Substitutions in a nanobody designed against Rickettsiella TusA

The starting design is a 116-residue nanobody with no dependable placement on its target, the tRNA 5-methylaminomethyl-2-thiouridine synthase TusA from Rickettsiella. All structures and binding effects here come from computation, not experiment.

Target sequence: MNNRSVYNIHEDCELSGNTAKNSSTKNIYRLDARRLLCPLPVIRVQERVKQLNAGDILEVVCTDKGSLSDISAWCRVHGHHLVSSHSQQREIFMTVQVGSA

Starting nanobody: QVQLVESGGGLVRTGGSLRLSCAASGSGVSGGPMKWYRQAPGLQREWIATIINNGFTLYASSVEGRFTGSRENEETVYLYLNNLEPEDTAVYYCEVFSWGDQRYYWGQGTQVTVSS

Residues are numbered sequentially along each chain, without an antibody numbering scheme. Each candidate is compared with the template, the best design up to that point, and substitutions are always in the nanobody.

The first candidate, G31->N/N54->E, leaves predicted affinity about the same. In CDR1, N31 lies against target H86 and hydrogen-bonds to it through the backbone, while E54 in CDR2 finds no lasting partner. The contact brings no clear advantage, and the starting design stays the template.

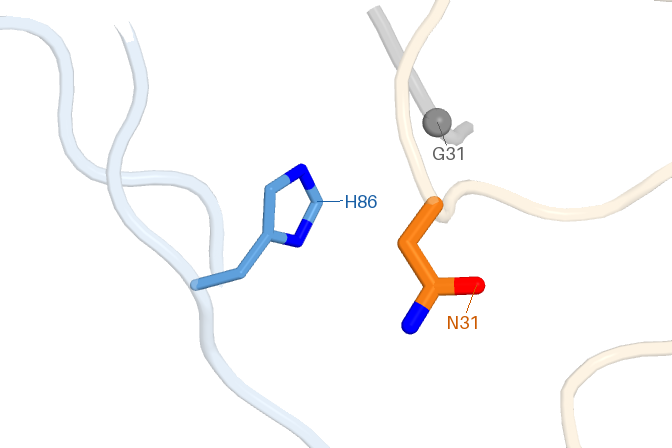
G31->N beside target H86, with the old side chain gray, the new one orange and target residues blue. In every panel, a dashed line is a polar contact in that particular model; the text follows the consensus of the predictions, so the two can differ.

S30->Y/L58->A is predicted to bind more weakly. It adds an aromatic ring to CDR1 and trims a hydrophobic side chain in CDR2. Neither this candidate nor the template docks convincingly, so contacts cannot explain the loss.

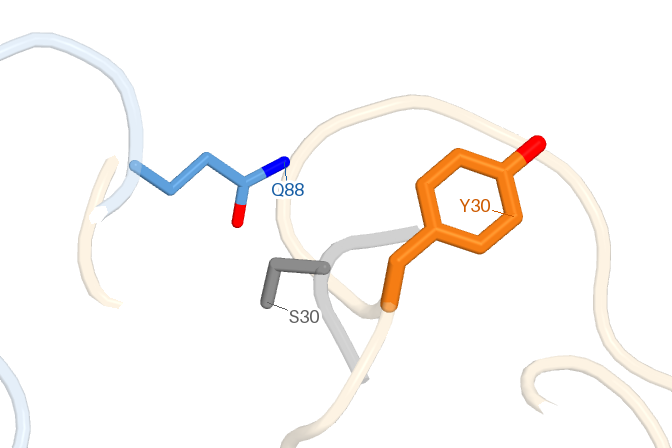
S30->Y near target Q88, with the old binder overlaid on the new pose.

With K35->Y/F97->Q, predicted affinity is lower. CDR1 gives up a positive charge and CDR3 an aromatic ring, but again there is no reliable complex in which to judge either change.

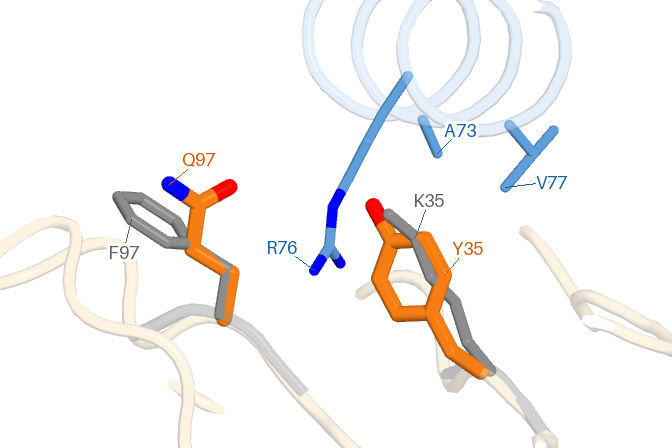
K35->Y/F97->Q with target A73, R76 and V77, the old binder overlaid on the new pose.

S30->Y/G55->D is predicted to bind much more tightly and becomes the template. The nanobody now settles on the target's strands, where its Y30 hydrogen-bonds to target E59 and rests against F93. Tyrosine suits such a spot, offering a hydroxyl to the carboxylate and a ring to the aromatic neighbor. D55 in CDR2 has no persistent contact. Yet the same tyrosine gave no gain alongside L58->A, so its context matters and the credit belongs to the pair.

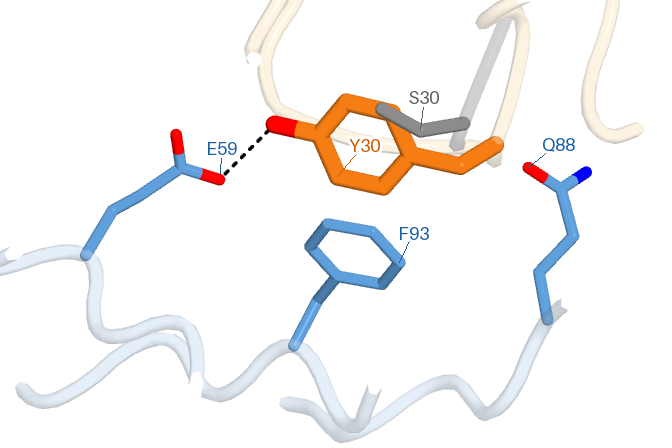
S30->Y with target E59, Q88 and F93, the old binder overlaid on the new pose.

For G32->Y/F97->Q, predicted affinity is far lower, and the placement becomes uncertain. In the template, G32 grazes target E59 and F97 lies against target E11 and R30. A tyrosine may not fit where glycine sat, and glutamine lacks the flat ring that can cover an arginine. Either could be responsible.

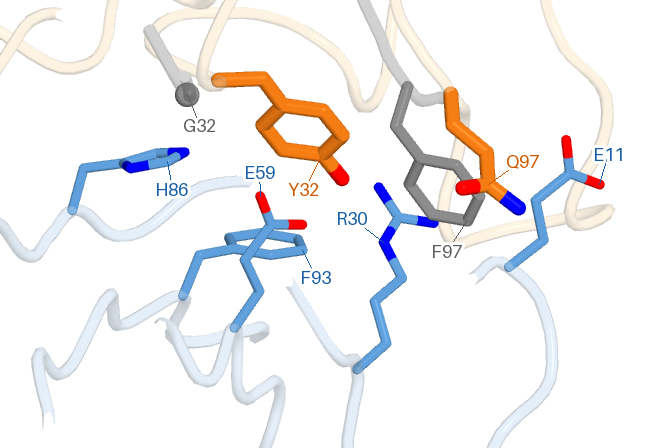
G32->Y/F97->Q with target E11, R30, E59, H86 and F93.

Y30->W/P33->L, both in CDR1, is predicted to bind much more weakly. W30 only brushes target Q88, giving up the tyrosine's contacts with E59 and F93, although L33 still meets E59 as the proline did. The nanobody shifts: its G28 takes over from V29 in making a backbone hydrogen bond to target Q88, and V29 now leans on Q88 and Q89. Farther away, its K35 and framework W47 lose target I28 and T25, respectively.

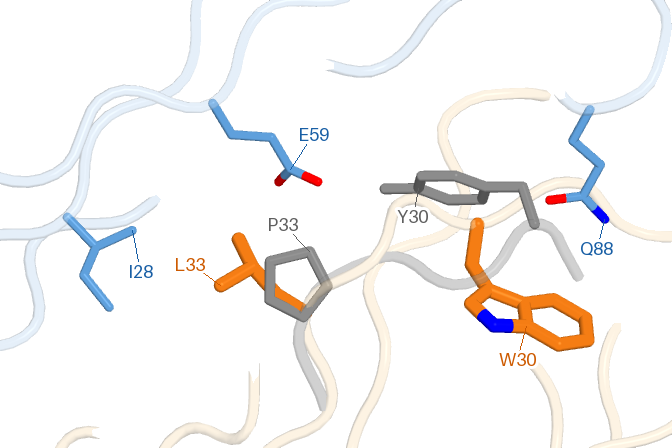
Y30->W/P33->L with target I28, E59 and Q88, the old binder overlaid on the new pose.

The CDR2 pair F56->H/L58->T raises predicted affinity and is carried forward. F56 had covered target I57, V83 and Q97, and L58 had touched K26 and I57. In the adjusted pose, H56 keeps only V83, while T58 sits against target T25 and hydrogen-bonds to it. Smaller, more polar side chains may suit this edge of the site, where the strands meet a polar loop.

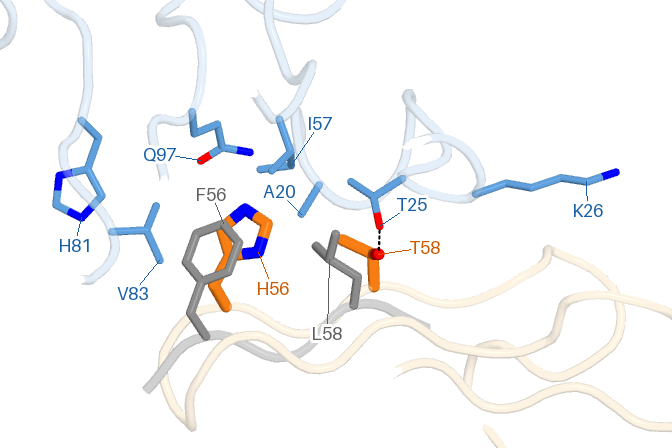
F56->H/L58->T with target T25, K26, I57, V83 and Q97.

Y30->S/N53->S sends predicted affinity down sharply. S30 makes a backbone hydrogen bond to target H86 but no longer reaches E59 or F93. In CDR2, N53 had hydrogen-bonded to the backbone of target V83, which the shorter serine hardly touches. As the pose moves, the nanobody also loses the backbone bonds from V29 to target Q88 and from G31 to target H86, along with the contact between W47 and target K26.

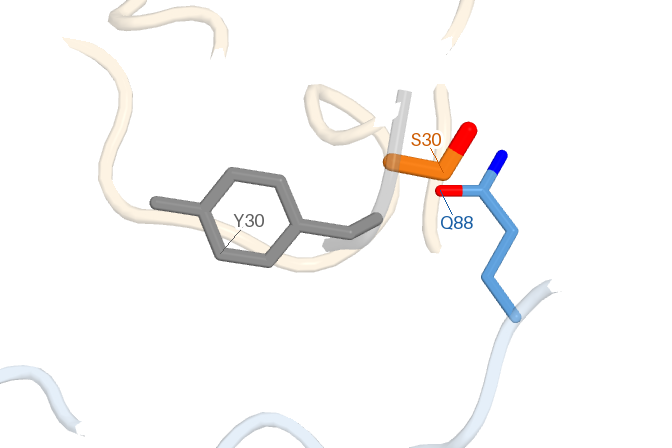
Y30->S near target Q88, with the old binder overlaid on the new pose.

Y30->W/N53->L is also predicted to bind far more weakly. This time W30 does lie against target E59 and F93, and L53 against V83, but both original hydrogen bonds are gone. The shifted nanobody loses the bond from G31 to target H86 too, while its Y104 picks up target I9. Hydrophobic contact with the same partners appears to be a poor replacement for these polar interactions.

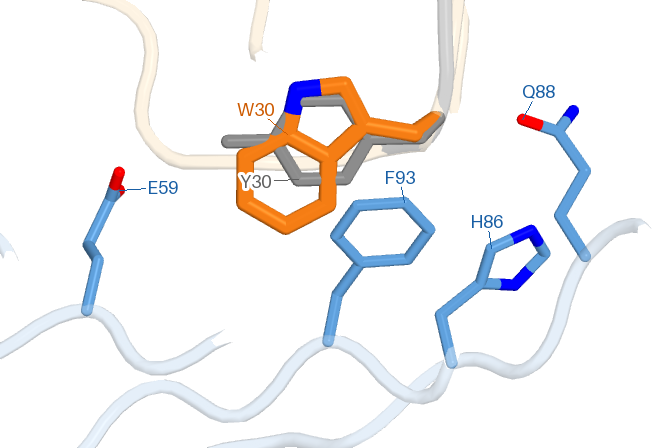
Y30->W with target E59, H86, Q88 and F93, the old binder overlaid on the new pose.

With Y30->V/G32->Y, predicted affinity falls steeply and no dependable pose remains. Valine cannot supply the tyrosine's hydrogen bond to target E59 and offers F93 less surface, while Y32 may crowd the spot where glycine skimmed E59.

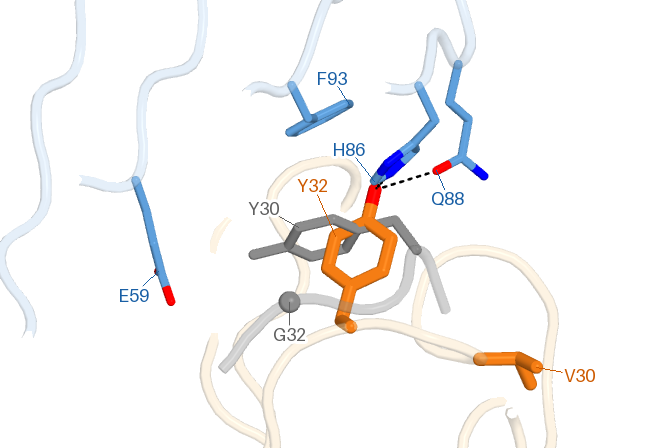
Y30->V/G32->Y with target E59, H86, Q88 and F93.

S27->R/N53->A is predicted to bind more weakly. In CDR1, S27 had only a glancing contact with target Q88, and the arginine finds no regular partner. Alanine drops the hydrogen bond to the target V83 backbone, and the pose shifts. That bond is the more obvious loss, though the two effects are not separated.

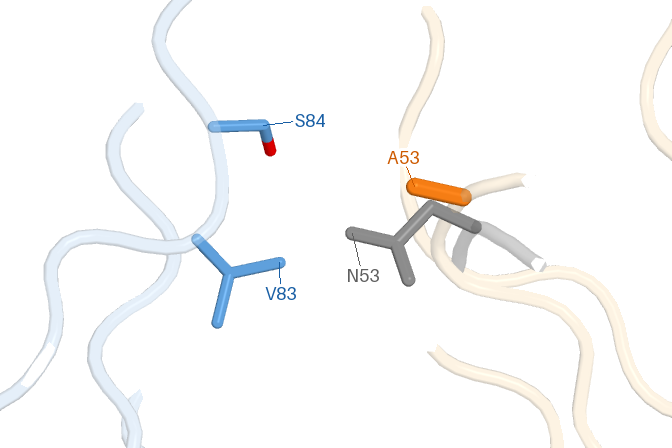
N53->A beside target V83 and S84.

Predicted affinity for Y30->Q/H56->Y is much lower. Although glutamine can donate a hydrogen bond, Q30 takes over neither target E59 nor F93, bonding instead to H86 through the backbone. Y56 keeps target V83 and adds Q97, but the nanobody moves and loses the backbone bonds of V29 and G31. As with serine, the pattern suggests that the tyrosine at position 30 helps hold CDR1 in register.

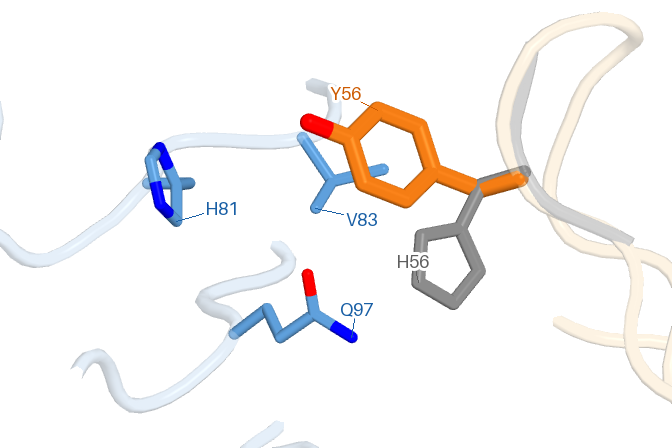
H56->Y with target H81, V83 and Q97, the old binder overlaid on the new pose.

T50->S/I52->L, in CDR2, is predicted to bind far more weakly, with no settled placement. T50 had rested on target T25 and hydrogen-bonded to its backbone, while I52 fitted against target I57, V83 and T95. Both replacements are chemically conservative, but both remove a beta branch, so shape may matter closely here.

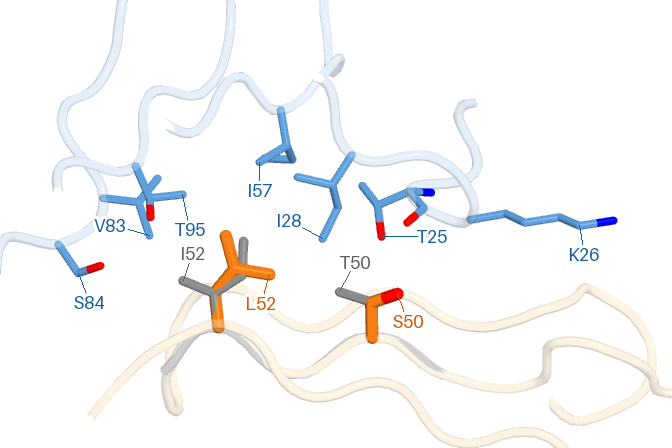
T50->S/I52->L with target T25, I57, V83 and T95, the variant overlaid on the earlier pose.

For Y30->F/F97->K, the predicted loss of affinity is large, and the docking is again unreliable. Phenylalanine keeps the ring but lacks the hydroxyl for target E59. Lysine puts a positive charge where the nanobody's F97 lay on target R30, which could be repulsive. The pair therefore cannot tell us what the hydroxyl alone is worth.

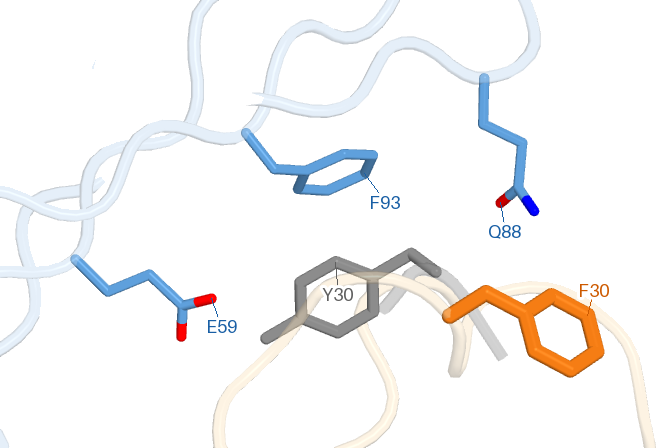
Y30->F with target E59, Q88 and F93, the variant overlaid on the earlier pose.

P33->K/Y104->Q is predicted to bind much more weakly and has no well-defined pose. P33 had nestled against target I28 and E59, and Y104 in CDR3 had both packed against and hydrogen-bonded to target R30. Lysine might seem a good partner for E59, but it may be too long and flexible for the proline's place. Losing the ring at 104 could also contribute.

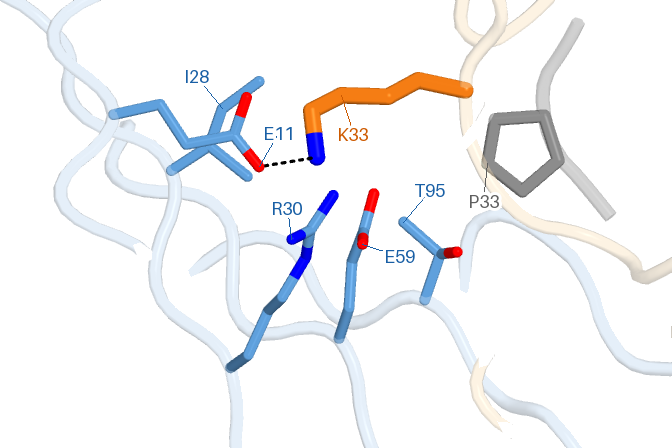
P33->K with target E11, I28, R30, E59 and T95.

The CDR3 pair G100->S/Y104->H is predicted to bind more tightly and becomes the template. Position 100 has no stable target contact before or after. H104 trades the tyrosine's hold on target R30 for light touches on Y7, N8, E11 and R30. In the shifted pose, the nanobody's Y30 stops packing against target E59 but keeps the hydrogen bond. These contacts do not explain the gain.

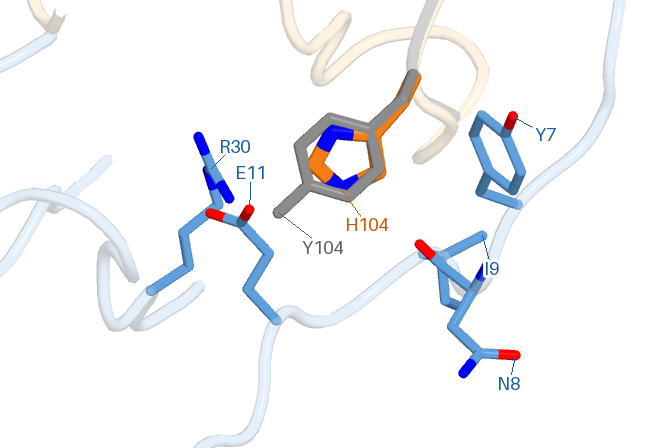
Y104->H with target Y7, N8, I9, E11 and R30, the old binder overlaid on the new pose.

This is the best design overall, with a confidently modelled interface and far higher predicted affinity than the start. It carries S30->Y/G55->D, F56->H/L58->T and G100->S/Y104->H.

Final nanobody: QVQLVESGGGLVRTGGSLRLSCAASGSGVYGGPMKWYRQAPGLQREWIATIINNDHTTYASSVEGRFTGSRENEETVYLYLNNLEPEDTAVYYCEVFSWSDQRHYWGQGTQVTVSS

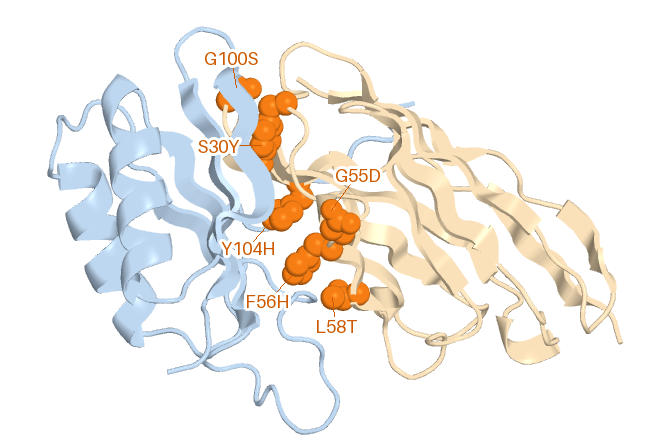
The final complex, with the target pale blue, the nanobody pale orange and side chains that differ from the start as orange spheres.

The predictions favor a binder that covers TusA's strands and the adjoining loop with close packing and well-placed hydrogen bonds. In CDR1, they favor tyrosine at 30 for target E59 and F93, glycine at 32, and proline at 33 against target I28 and E59. The backbones of V29 and G31 bond to target Q88 and H86, respectively, and framework E74 also bonds to H86. In CDR2, they favor branched I52 against target I57, V83 and T95, the N53 amide at the target V83 backbone, and H56 against target V83 and Q97, now with a hydrogen bond to the latter.

The target's loop takes hydrogen bonds at T25 from the nanobody's T50 and T58, and at the K26 backbone from K35, with W47 packed alongside. CDR3 supplies aromatic surface, with F97 on target R30 and W99 spanning target R30, L31, D32, E59, V61 and F93, while its Q102 bonds to D32. W99 and Q102 are never varied, so their roles rest on the modelled structure alone.

The predictions disfavor replacing the nanobody's Y30, N53 or F97, putting bulk at 32 or 33, and altering T50 and I52 together, even conservatively. Because every substitution comes paired with another, these preferences remain inferences about individual positions.